Q: What is the target, and where is the site?

A: It is a response regulator transcription factor from Alphaproteobacteria, possibly just one domain. The site spans two helices and nearby loops. All structures and binding effects here come from computation, not experiment.

Q: The target sequence is MFHQPLVAIIDDDHSLRDALAGLVRSLGYRTQLSPSADLYLPMMMQDRPDCIVTDIQMPGMDGITLKHWLDDHGHAIPLIMITSRTEENLLARARDAQPFCLLRKPFDADQLIACIDRALGVAGA

The starting antibody Fv is VH: EVQLVESGGGLVQPGGSLRLSCAASGFTFNTNLIHWVRQAPGKGLEWVASIYLTNGRTSYADSVKGRFTISADTSKNTAYLQMNSLRAEDTAVYYCARVRYKISENELVIKDAYWGQGTLVTVSS VL: DIQMTQSPSSLSASVGDRVTITCRASQSISDFFAWYQQKPGKAPKLLIYSTSNLASGVPSRFSGSRSGTDFTLTISSLQPEDFATYYCQQYNFLTRTFGQGTKVEIK

Predicted complex (target, then binder):
Amino acid sequence: MFHQPLVAIIDDDHSLRDALAGLVRSLGYRTQLSPSADLYLPMMMQDRPDCIVTDIQMPGMDGITLKHWLDDHGHAIPLIMITSRTEENLLARARDAQPFCLLRKPFDADQLIACIDRALGVAGA
Amino acid sequence: EVQLVESGGGLVQPGGSLRLSCAASGFTFNTNLIHWVRQAPGKGLEWVASIYLTNGRTSYADSVKGRFTISADTSKNTAYLQMNSLRAEDTAVYYCARVRYKISENELVIKDAYWGQGTLVTVSS
Amino acid sequence: DIQMTQSPSSLSASVGDRVTITCRASQSISDFFAWYQQKPGKAPKLLIYSTSNLASGVPSRFSGSRSGTDFTLTISSLQPEDFATYYCQQYNFLTRTFGQGTKVEIK
Repeated sequence: MFHQPLVAIIDDDHSLRDALAGLVRSLGYRTQLSPSADLYLPMMMQDRPDCIVTDIQMPGMDGITLKHWLDDHGHAIPLIMITSRTEENLLARARDAQPFCLLRKPFDADQLIACIDRALGVAGA
Repeated sequence: EVQLVESGGGLVQPGGSLRLSCAASGFTFNTNLIHWVRQAPGKGLEWVASIYLTNGRTSYADSVKGRFTISADTSKNTAYLQMNSLRAEDTAVYYCARVRYKISENELVIKDAYWGQGTLVTVSS
Repeated sequence: DIQMTQSPSSLSASVGDRVTITCRASQSISDFFAWYQQKPGKAPKLLIYSTSNLASGVPSRFSGSRSGTDFTLTISSLQPEDFATYYCQQYNFLTRTFGQGTKVEIK
């Protein structure tokens, strides 16, 4: 193949970030990993991802702010949000940012995989 | 309840062909990544092939590349292993396996791990 | 392919012993590493995934750890049902590679 999809994974928890990376790589995709949105943005400028998976609650720039930043700077990259938070005002802000998917923990990994495949336009998604 | 049932094993001469089936029983709405693993009599486990059902991506162990083909029919919840140019060293119990994951708070947790009971392939003159 | 070098190939131990099995990956696989247990005539059973997470129903006497590309399975106090063959596995890439196995036998 000439192109292997690149999925960015942004999560401040090292163990979960690495676990998600292995899961995504097992589907035949490349990964970019970052502990924060702030550290991620320079990486995006060097190698643009086809899809972003981000936790909402992170130190510094949160996942909702990252989505707005991408929109404001003309980056049409599908972004999937993951959260364990239940606060309605936070969830409303997340929905208003119009992520490609919003997944509340706990969820089956098949739900995340389906979101990624749809974001990448994979056949059978 | 999900079960994996292998079938199609038997006695075959060297150079022959055989097709194994791995059927999901009980019901599955999300058959994603299926593996074939074999074990020669008295020997260890050897991964053979995998398929990600959604995008059709496959991978093979070097020992079987060019001879074995993994495929699936998602309408039948069944994966297949087409084995051609069989050799005596392909004699083994063939298992199919699937692991499902769940994303919890800060970890990727195994939801379940299913292995079939295996089907014996004997390659002998 | 990523090679998984497991040691020892066999060991003899008594009930109550502490048992340690190691596995080395030929390159970095992060935490996409599992331990399986297999008893004669049975399909393998997952013990540990993601280096250190116990699979459902696995007793707390089992533990896993990593230092770089070296992975360790420890059984803190061996029980009669723990006599089996143990396999390490990497699953970081599309390929999946098992170690050659370690047979734990009654002394």

How are residues named?

A: Antibody residues carry HC (heavy chain) or LC (light chain), numbered sequentially along each chain. Unprefixed residues are the target's. Each candidate modifies the incumbent, the best design so far.

Q: HC Ser104, in CDR-H3, grazes Lys105 and Pro106. What about HC Ser104 to Thr?

A: This is predicted to improve binding and becomes the incumbent. The contacts are unchanged and don't explain the gain.

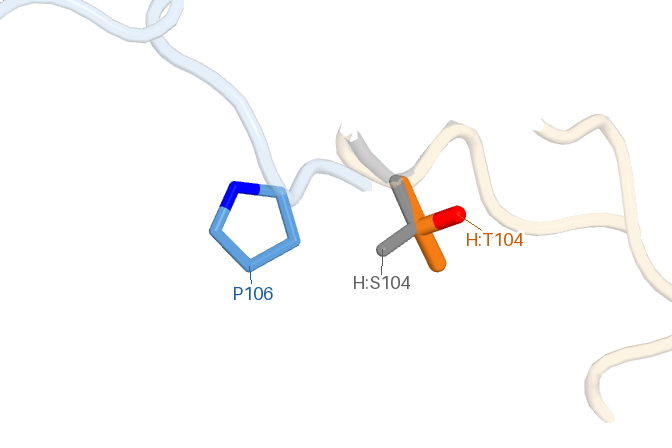
HC Ser104 to Thr near Pro106, with the old side chain gray, the new orange and the target blue. Here and below, any dashes link polar atoms that lie close in one sampled model; the text follows the consensus of the predictions, so the two can differ.

Q: What about HC Tyr101 to Asn, HC Ile103 to Val and HC Thr104 to Ile? Respectively, they bond to Ala109's backbone; bond to Phe107's backbone amid Leu20, Lys105, Ala109 and Leu112; and graze Lys105 and Pro106.

A: The trio is predicted to impair binding and is dropped. Both backbone bonds survive, but HC Val103 touches Leu16 instead of Leu20, Ala109 and Leu112. Lost CDR-H2 hydrogen bonds to Asp117 and Tyr29 may contribute.

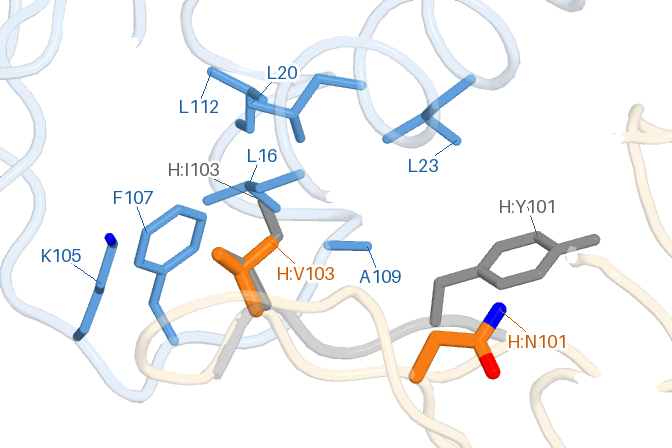
HC Ile103 to Val and HC Tyr101 to Asn, with Leu20, Leu23, Phe107 and Ala109.

Q: Suppose HC Ile103 to Val joins HC Arg57 to Tyr, where the CDR-H2 arginine lies against Leu27 and Gly28?

A: The pair is predicted to improve binding, and both stay. HC Tyr57 adds Ser26, its ring plausibly suiting this helix end. HC Val103 touches Leu16, Lys105, Phe107 and Ala109. Neither earns sole credit.

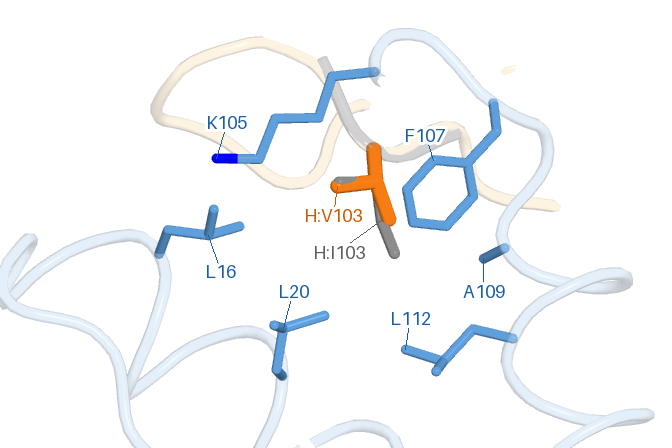
HC Ile103 to Val among Leu16, Leu20, Phe107 and Leu112.

Q: LC Phe93, in CDR-L3, now rests on Gly22 and Leu23. And LC Phe93 to Asp?

A: Predicted binding is essentially unchanged, so the incumbent stands. The aspartate finds no steady partner, suggesting the ring contributes little.

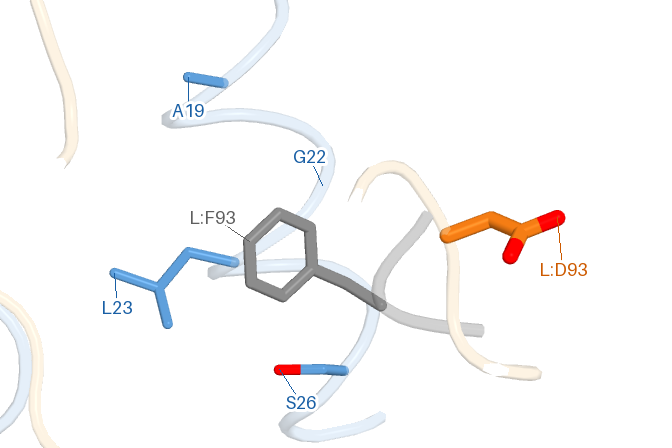
LC Phe93 to Asp near Gly22 and Leu23.

Q: How about HC Tyr101 to Leu, HC Lys102 to Phe and LC Asn92 to Leu? The tyrosine touches Leu23 besides bonding to Ala109, the lysine meets Pro106, and the asparagine brushes Gly22.

A: Predicted binding holds level, and none is kept. HC Leu101 loses Leu23, HC Phe102 meets Phe107 and Asp108, and LC Leu92 only skims the target. Asp108 switches its salt bridge from HC Lys111 to HC Arg100. Gains and losses may cancel.

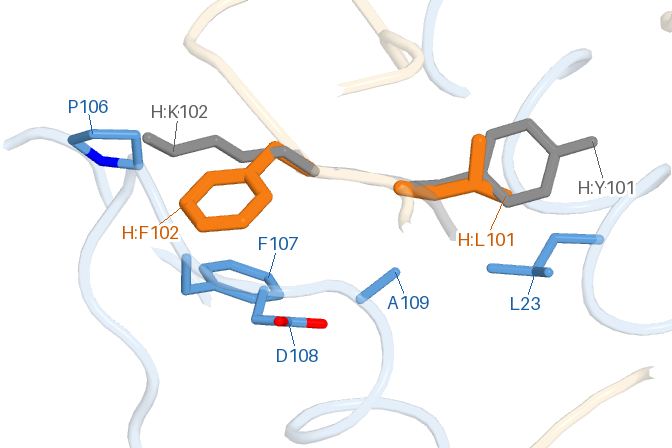
HC Lys102 to Phe and HC Tyr101 to Leu, with Leu23, Pro106, Phe107 and Asp108.

Q: HC Asn106 lightly touches Asp13, Ser15 and Leu16, and LC Ser30 brushes Ser15. What of HC Asn106 to Ser with LC Ser30 to Tyr?

A: No clear change is predicted, and the incumbent remains. HC Ser106 stays marginal. LC Tyr30 lies against His14 and Ser15 and hydrogen-bonds to His14, without evident net benefit.

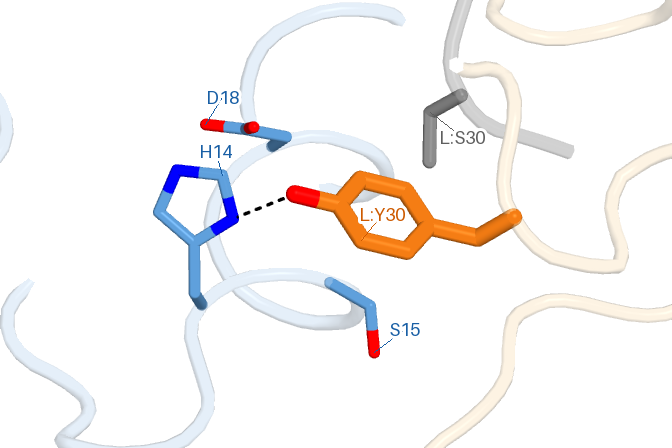
LC Ser30 to Tyr beside His14, Ser15 and Asp18.

Q: What if HC Tyr101 to Leu, LC Ser30 to Tyr and LC Asn92 to Leu come together, starting from those same contacts?

A: This combination is predicted to improve binding and takes over. HC Leu101 keeps the backbone bond, LC Tyr30 covers His14, Ser15 and Asp18 and hydrogen-bonds to Asp18, and LC Leu92 settles on Ala19. Broader coverage of this helix probably helps, though context evidently matters.

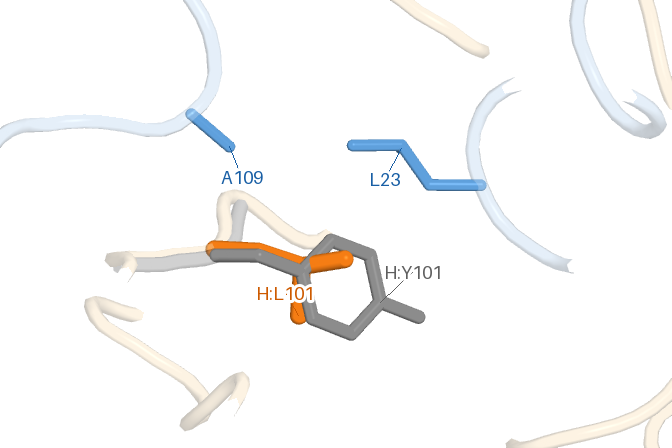
HC Tyr101 to Leu near Leu23 and Ala109.

Q: From that Ala109 bond and Ala19 contact, where do HC Leu101 to Asn and LC Leu92 to Asn lead?

A: They are predicted to impair binding severely and are discarded. The backbone bond persists, but LC Asn92 loses steady contact. Polar amides may suit these nonpolar surroundings poorly.

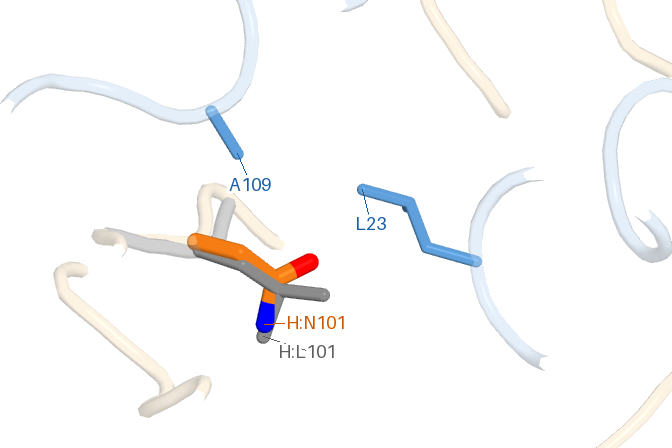
HC Leu101 to Asn near Leu23 and Ala109.

Q: HC Val103 sits against Lys105, Phe107 and Ala109, and HC Leu108 against Ala19 and Leu23. What about HC Val103 to Ile with HC Leu108 to Gln?

A: The pair is predicted to impair binding greatly, so the incumbent stays. The antibody shifts pose, and neither residue keeps steady contact. Since earlier incumbents tolerate the isoleucine, polar glutamine facing a hydrophobic patch is the likelier cause.

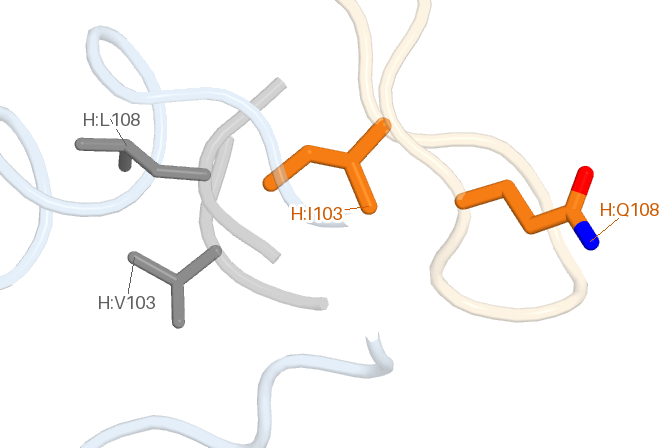
HC Val103 to Ile and HC Leu108 to Gln, with the old binder overlaid on the new pose and no target residue close enough to draw.

Q: Consider HC Tyr52 to Arg, HC Glu105 to Ser and LC Leu92 to Ile. The tyrosine touches Leu27 and Ile113 and hydrogen-bonds to Asp117, the glutamate bonds to Ser84 and Lys105, and the leucine meets Ala19.

A: The set is predicted to impair binding and is rejected. HC Arg52 gains an Asp117 salt bridge and bonds to Leu27 and Tyr29, but leaves Ile113. The Ser84 bond and Ala19 contact also vanish, perhaps outweighing those gains.

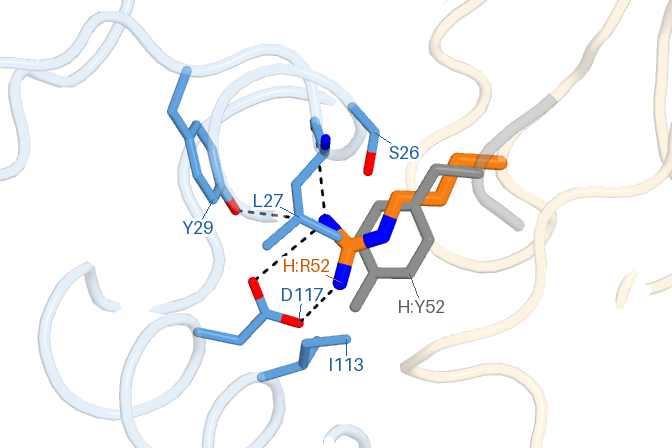
HC Tyr52 to Arg among Leu27, Tyr29, Ile113 and Asp117.

Q: HC Leu101 bonds to Ala109, while HC Thr104 skims Leu16, Lys105 and Pro106. And HC Leu101 to Ile with HC Thr104 to Ile?

A: These are predicted to impair binding, and neither stays. HC Ile101 adds packing on Ala109, and HC Ile104 remains peripheral. The contacts offer no clear explanation.

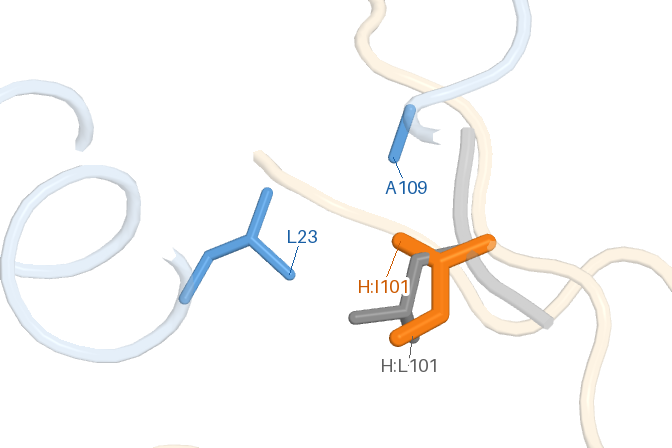
HC Leu101 to Ile near Leu23 and Ala109.

Q: What about LC Phe93 to Glu and LC Arg96 to Tyr, where neither old residue has steady contact now?

A: Together they are predicted to improve binding, giving a new incumbent. LC Glu93 forms a salt bridge with Arg25, perhaps reaching where the shorter aspartate cannot. LC Tyr96 has no steady contact but could help indirectly.

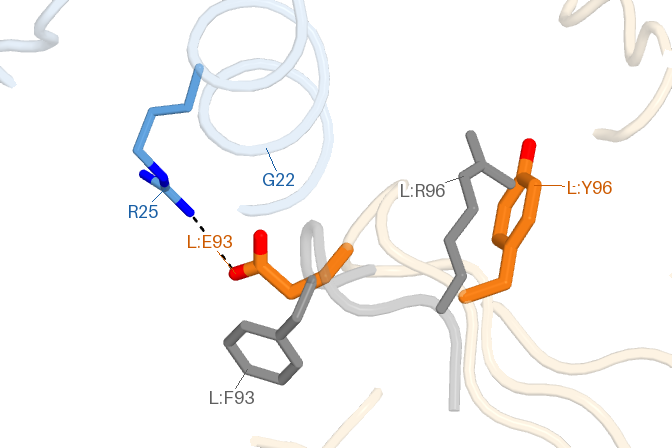
LC Phe93 to Glu and LC Arg96 to Tyr, with Gly22 and Arg25.

Q: How do HC Asn55 to Ile, HC Glu107 to Phe and LC Tyr30 to Ser fare? The asparagine hydrogen-bonds to Tyr29 and Leu27's backbone, the glutamate grazes Leu16, and the tyrosine covers His14, Ser15 and Asp18.

A: They are predicted to impair binding sharply and are set aside. HC Ile55 touches Tyr29 and Val122 without either bond, HC Phe107 stays marginal, and LC Ser30 only bonds to Ser15. Lost bonds and helix coverage probably both matter.

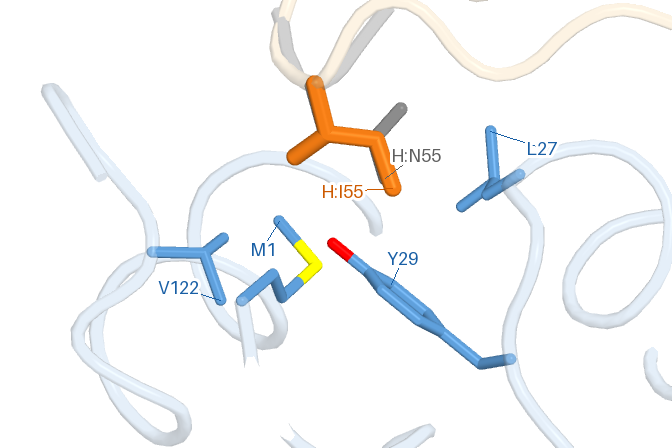
HC Asn55 to Ile among Leu27, Tyr29 and Val122.

Q: And HC Tyr52 to Ile alone, where the tyrosine contacts Leu27, Ile113 and Asp117?

A: It is predicted to impair binding, leaving the incumbent in place. Isoleucine touches only Ser26 and Leu27, although HC Thr54 picks up an Asp117 bond. Tyrosine apparently fits by spanning both helices and offering a hydroxyl.

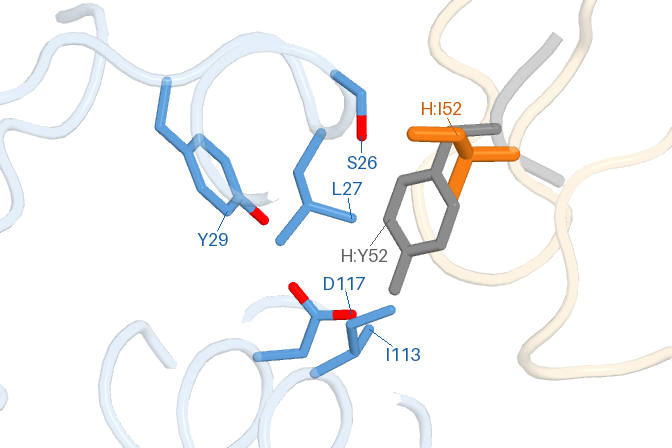
HC Tyr52 to Ile near Ser26, Leu27, Ile113 and Asp117.

Q: Which design is best overall?

A: The candidate that adds LC Glu93 and LC Tyr96, which is predicted to bind far better than the start. Its sequence is VH: EVQLVESGGGLVQPGGSLRLSCAASGFTFNTNLIHWVRQAPGKGLEWVASIYLTNGYTSYADSVKGRFTISADTSKNTAYLQMNSLRAEDTAVYYCARVRLKVTENELVIKDAYWGQGTLVTVSS VL: DIQMTQSPSSLSASVGDRVTITCRASQSIYDFFAWYQQKPGKAPKLLIYSTSNLASGVPSRFSGSRSGTDFTLTISSLQPEDFATYYCQQYLELTYTFGQGTKVEIK

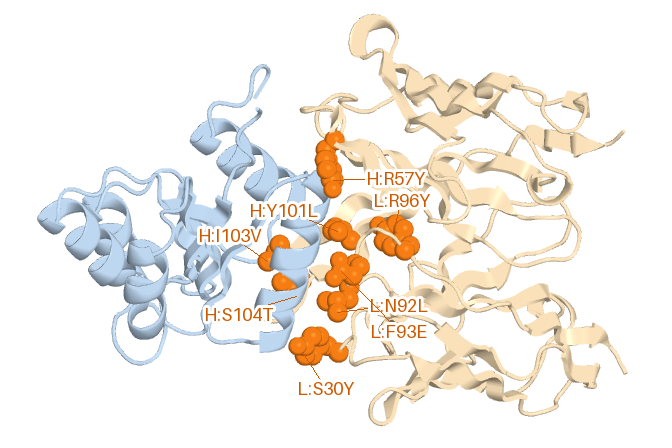
The final complex, target pale blue and binder pale orange, with changed side chains as orange spheres.

Q: What does this target want from a binder?

A: The predictions favor a CDR-H3 that bonds backbone to backbone with Ala109 and Phe107 through hydrophobic HC Leu101 and HC Val103, with HC Thr104 alongside. They favor nonpolar HC Leu108 and LC Leu92 over Ala19, and tyrosines at HC 52, HC 57 and LC 30 along the helices. Polar partners complete the modelled interface: HC Asn55 for Leu27 and Tyr29, HC Glu105 for Ser84, HC Lys111 for Asp108 and LC Glu93 for Arg25.

They disfavor replacing HC Tyr52. Polar amides at HC 101, HC 108 or LC 92 and isoleucine at HC 55 or HC 104 also look unfavorable, though that evidence comes only from combined substitutions.